# Designing a minibinder against a GGDEF domain-containing protein

The target is a GGDEF domain-containing protein from Elusimicrobiota bacterium.

Target sequence: MSIRREWFKRHLEILTQALGTVLGLKGRGEVQASIAALESALEKAFGMNGQLALAFPLEQFLSLALRGEKASPELLDALSRLFTEYAALLESSGRNSEAASARERAAALRAGL

Starting binder: MNFPLRILYKLRRSFARRLRRAERAKKTAATKAKIAKLRSILRQIRKLMRKIRREIREEERNQ

All structures and binding effects here are computed, and would need experiments to confirm them.

## Candidate 1

True or false: I45M strengthens predicted binding to the target.

Prediction: False; binding is essentially unchanged. In the binder's second helix, methionine rests against target F56 just as isoleucine does, so either hydrophobic side chain seems adequate. Binder F3 loses touch with target S63. The starting binder remains the working design.

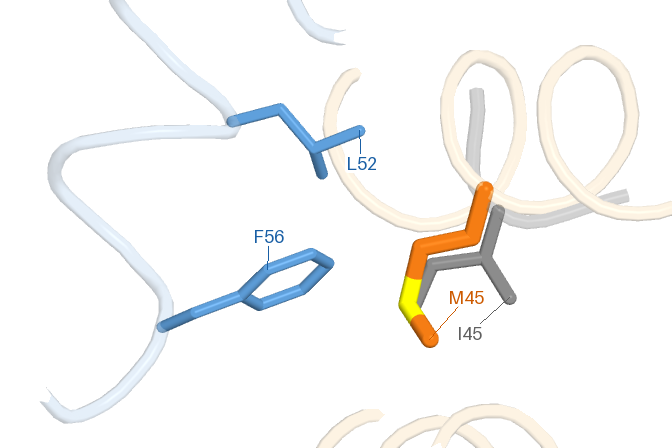
I45M near target L52 and F56, with the old side chain gray, the new one orange and target residues blue. Only one of the repeated predictions is pictured each time, with dashes for its possible hydrogen bonds; the text counts only contacts that most of the models share.

## Candidate 2

Would you expect P4Q to help this binder engage the target?

Prediction: Yes, it should help. Near the start of the binder's first helix, proline lies against target R67, whereas glutamine reaches target L64 and can donate a hydrogen bond to its backbone. That may outweigh losses in the second helix, including the salt bridge from binder K47 to target E43. P4Q enters the working design.

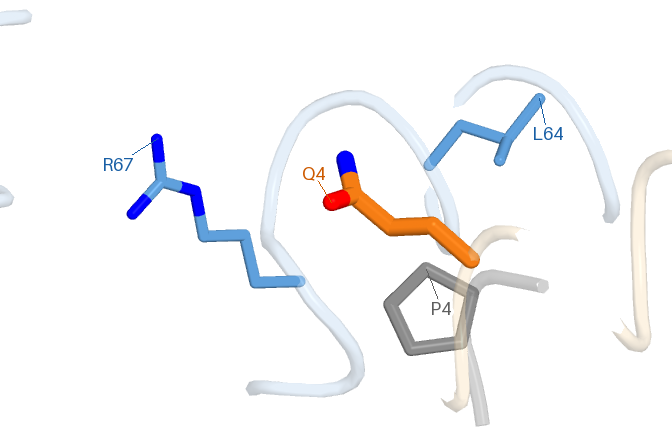
P4Q beside target L64 and R67.

## Candidate 3

Is the interaction with the target likely to be reinforced by F3D, I7F, I41L and L48Q?

Prediction: No, likely severely undermined. Binder F3 covers target S63, R67 and G68, I7 meets target Q60, S63 and L64, I41 meets target Q51 and A55, and L48 grazes the target. After the edits, no reliable bound arrangement emerges. Lost hydrophobic surface or crowding could be responsible, but no single edit can be blamed. The working design stands.

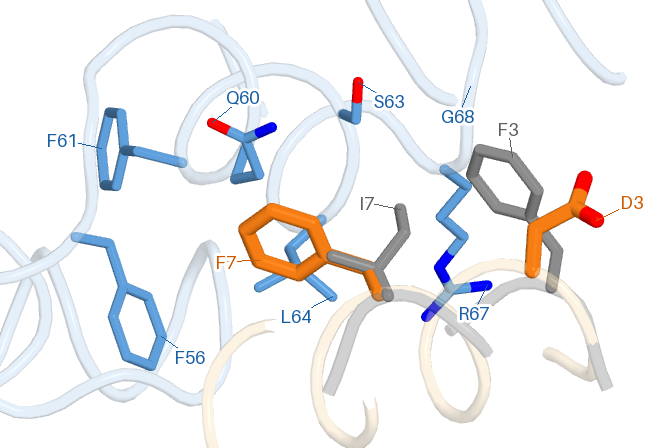
I7F and F3D overlaid on the earlier pose, near target Q60, S63, L64 and R67.

## Candidate 4

Is the pair Q44N and L48F expected to be affinity-enhancing or affinity-reducing?

Prediction: Expected to be enhancing. Both sit in the binder's second helix. Asparagine keeps glutamine's hydrogen bond to target N49 and contact with target L52, and adds a hydrogen bond to target Q51. Phenylalanine settles onto target G47, M48 and L52, which leucine only brushes, and binder K51 now reaches target G47. Either edit could explain the gain, and both are carried forward.

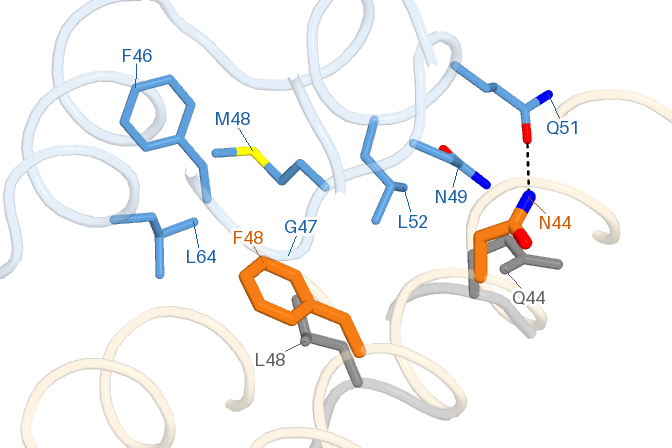
Q44N and L48F among target G47, M48, N49, Q51 and L52.

## Candidate 5

True or false: L8R, S40K, I41E and E55Q together strengthen predicted binding.

Prediction: False; binding gets much weaker. Beforehand, binder L8 touches target F56 and L64, S40 hydrogen-bonds to target Q51, I41 meets target Q51 and A55, and E55 skims target R67. The edited binder cannot be placed with confidence. Putting charges at two hydrophobic contacts is a plausible cause. None of these edits is kept.

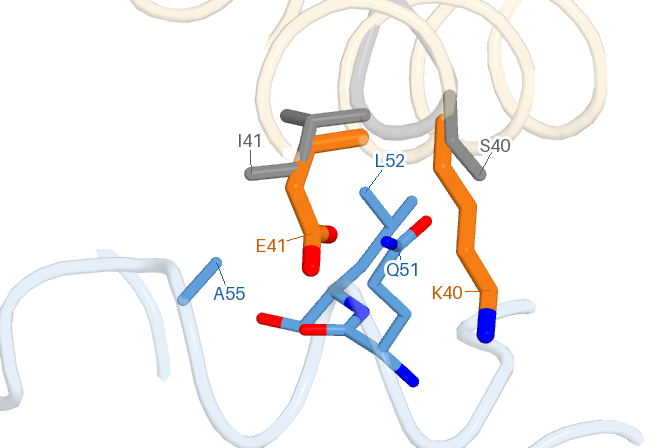
I41E and S40K superimposed on the earlier pose, by target Q51, L52 and A55.

## Candidate 6

Would you expect N62R to help this binder engage the target?

Prediction: No, engagement seems unaffected. At the far end of the binder's second helix, neither asparagine nor arginine makes lasting contact with the target, so the added charge apparently finds no partner. The working design keeps N62.

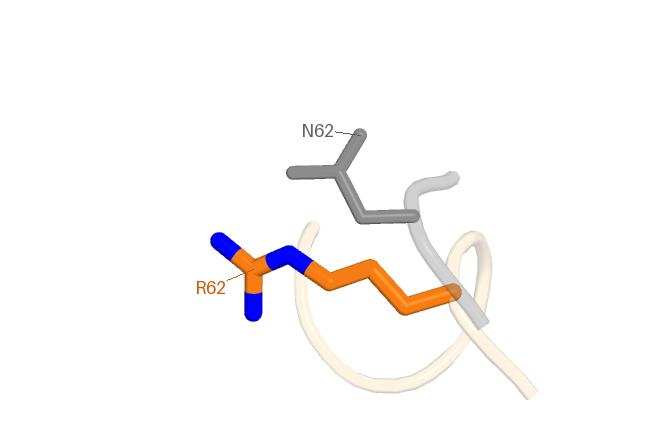
N62R, with no target residue near enough to draw.

## Candidate 7

Is the interaction likely to be reinforced by F3W and Q4R?

Prediction: No, likely left as is. Tryptophan covers target S63, R67 and G68, as phenylalanine does. Arginine retains glutamine's contacts with target L64 and R67, but gives up the backbone hydrogen bond and brings positive charge close to R67. These apparent drawbacks have little net effect in this pairing. Neither edit is adopted.

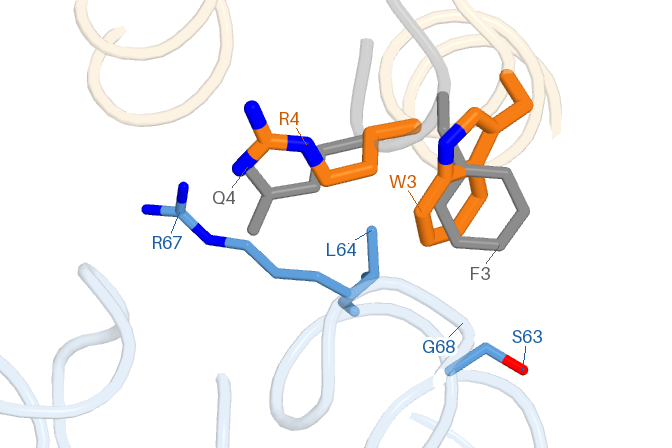
F3W and Q4R near target S63, L64, R67 and G68.

## Candidate 8

Are F3T, F15I, K47H and E55D together expected to be affinity-enhancing or affinity-reducing?

Prediction: Expected to be strongly reducing. The binder adopts a different pose, with position 15 leaving target A55 and F56 for L64. Threonine keeps none of F3's contacts, and the light touches of binder K47 on target E43 and binder E55 on target R67 vanish. Removing two aromatic rings may unseat the first helix. The working design is unchanged.

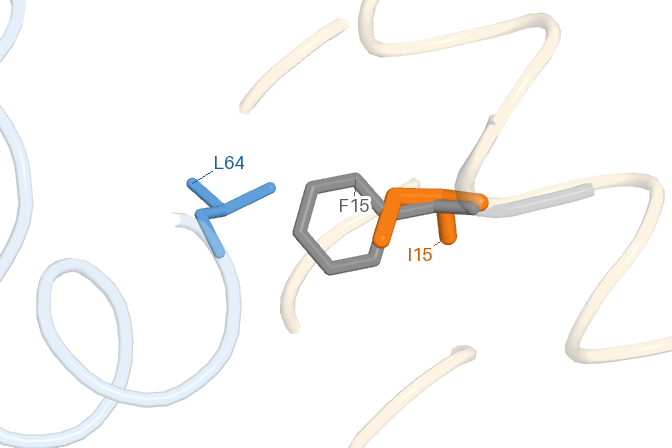
F15I near target L64, with the old binder overlaid on the new pose.

## Candidate 9

True or false: L8W strengthens predicted binding.

Prediction: False; binding gets much weaker. Tryptophan keeps leucine's contacts with target F56 and L64 and adds L52, but the binder shifts. Binder N44 no longer nestles against target N49, and binder K51 leaves target G47. The large ring probably cannot fit without displacing the second helix. L8 stays.

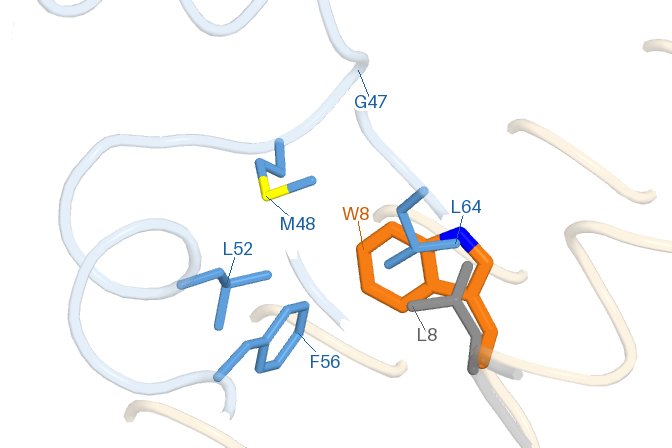
L8W among target L52, F56 and L64.

## Candidate 10

Would you expect F3W and F48N to help this binder engage the target?

Prediction: No, they should greatly hinder engagement. No dependable pose remains. Tryptophan at binder position 3 is tolerated in candidate 7, so suspicion falls on F48N, which puts a small polar group where a ring covers target G47, M48 and L52. The working design keeps both phenylalanines.

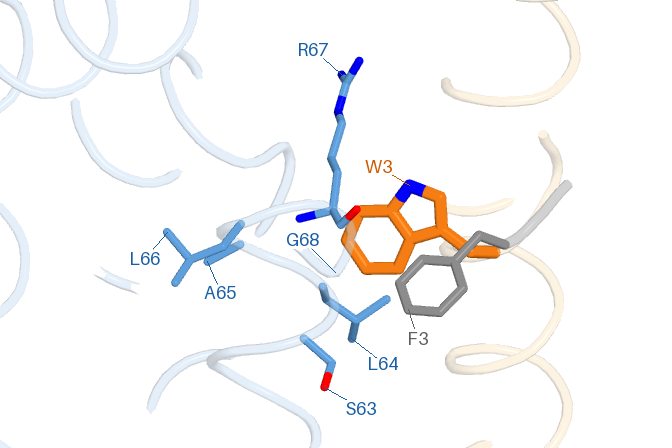
F3W placed on the earlier pose, near target S63, R67 and G68.

## Candidate 11

Is the interaction likely to be reinforced by Q4D and L11I?

Prediction: No, likely badly undermined. Aspartate trades the hydrogen bond to target L64's backbone for a salt bridge with target R67. Isoleucine meets target F56 and Q60, as leucine does, yet binder F15 loses target F56 and binder K51 loses target G47. Isoleucine's branching near the backbone may disturb the fit, though the edits cannot be separated. Both are set aside.

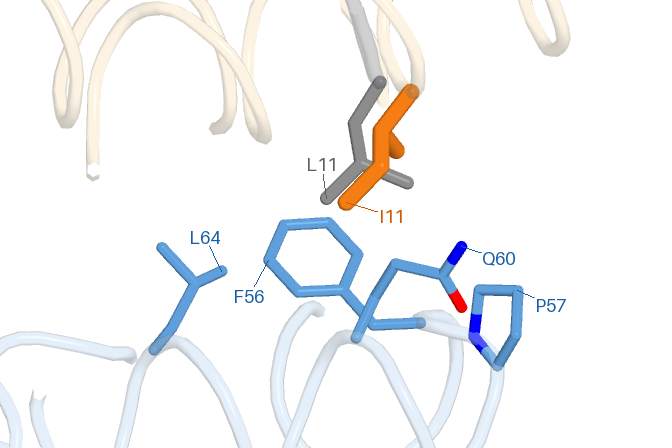
L11I beside target F56, P57, Q60 and L64.

## Candidate 12

Is the pair L8M and K51S expected to be affinity-enhancing or affinity-reducing?

Prediction: Expected to be neither. Methionine, flexible and close to leucine in size, preserves the contacts with target F56 and L64. Serine drops the lysine's contact with target G47, which therefore seems dispensable. The working design stays the same.

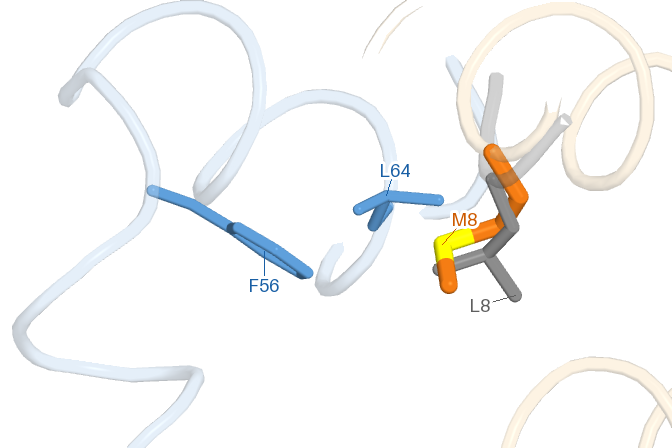
L8M against target F56 and L64.

## Candidate 13

True or false: Q4L, K32L, I45M and R46K together strengthen predicted binding.

Prediction: True, binding improves. Binder L4 offers a nonpolar surface to target L64 and R67, without glutamine's hydrogen bond. Position 45 stays on target F56, while positions 32 and 46 make no consistent target contact before or after. Binder L11 gains target P57 and binder I52 gains target R67, while F3 loses R67 and L8 loses F56. Q4L is a plausible contributor, since I45M alone changes little, but it is not isolated. All four edits join the working design.

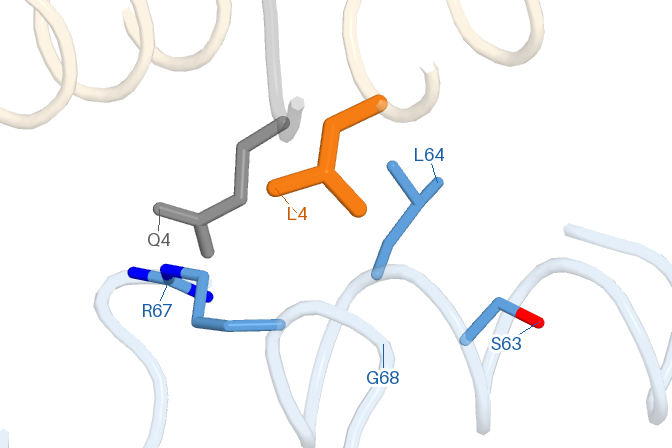
Q4L near target S63, L64, R67 and G68.

## Candidate 14

Would you expect F48H to help this binder engage the target?

Prediction: No, it should sharply hinder engagement. Binder F48 now spans target G47, M48, L52 and L64. With histidine, the binder has no trustworthy placement. A smaller, more polar ring seems a poor match for this hydrophobic patch. F48 is retained.

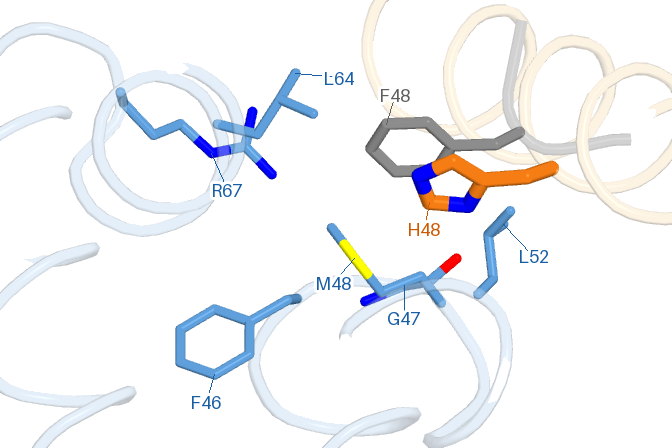
F48H among target G47, M48, L52 and L64.

## Candidate 15

Is the interaction likely to be reinforced by F48M?

Prediction: No, likely undermined, though less than with histidine. The binder's methionine still touches target M48 and L52 but misses G47 and L64. Hydrophobic character seems to preserve the pose, while phenylalanine's breadth covers more of the patch. The working design keeps F48.

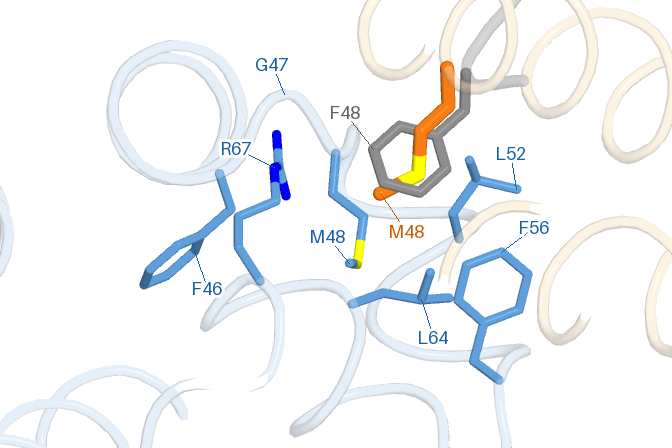
F48M near target G47, M48, L52 and L64.

## Candidate 16

Is the pair F15D and N44F expected to be affinity-enhancing or affinity-reducing?

Prediction: Expected to be strongly reducing. Aspartate puts a charge where binder F15 lies on target A55 and F56, and phenylalanine cannot make N44's hydrogen bonds to target N49 and Q51. Either mismatch could explain why no convincing complex forms in the model. Neither edit is kept.

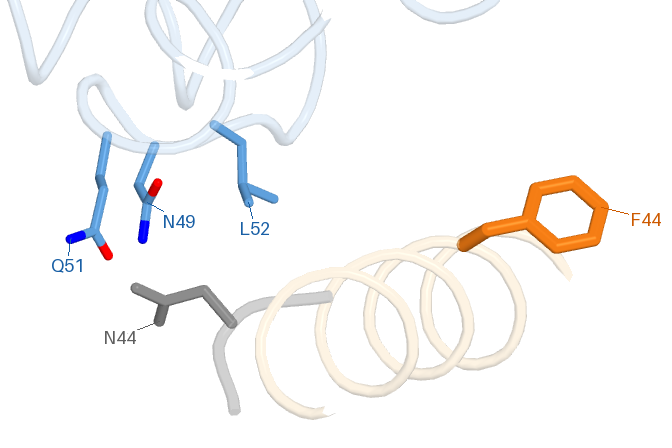
N44F overlaid on the earlier pose, by target N49, Q51 and L52.

## Candidate 17

True or false: L4W and L11M strengthen predicted binding.

Prediction: False; binding gets much weaker. Tryptophan adds target G68 to the contacts with L64 and R67, while methionine keeps target F56 and Q60 but loses P57. Binder I7 also leaves target Q60, and binder N44 loses target N49, hydrogen bond included. Either edit may disturb how both helices sit. The working design stands.

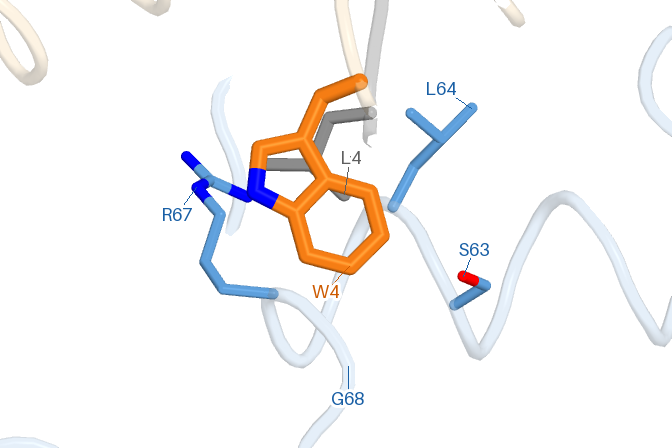
L4W near target S63, L64, R67 and G68.

## What this target wants from a binder

The best design overall is candidate 13, which carries P4L, K32L, Q44N, I45M, R46K and L48F relative to the start. It is predicted to bind far better, with a confidently modelled interface.

Final binder: MNFLLRILYKLRRSFARRLRRAERAKKTAATLAKIAKLRSILRNMKKFMRKIRREIREEERNQ

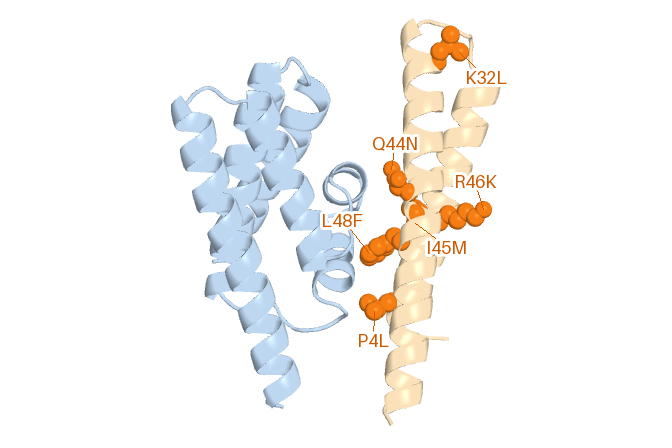
The final complex, with the target pale blue, the binder pale orange and side chains that differ from the start as orange spheres.

The predictions favor a hydrophobic face shared by both binder helices. In the first, L4, I7 and L8 gather around target L64, while L11 and F15 cover target F56 and its neighbors. In the second, I41 meets target Q51 and A55, and isoleucine or methionine at 45 meets target F56. Position 48 does best with phenylalanine, spanning target G47, M48, L52 and L64.

Polar contacts complete the modelled interface: binder S40 and N44 hydrogen-bond to target Q51, N44 also bonds to target N49, and binder E55 pairs with target R67, which binder I52 also touches.

The predictions argue against polar residues at binder position 48 and tryptophan at 8. With less certainty, since those edits come in groups, they also discourage charges on the hydrophobic face, small residues at 3 and 15, and replacing L11 or N44. An extra contact or salt bridge is not favored when it comes with a poorer fit elsewhere.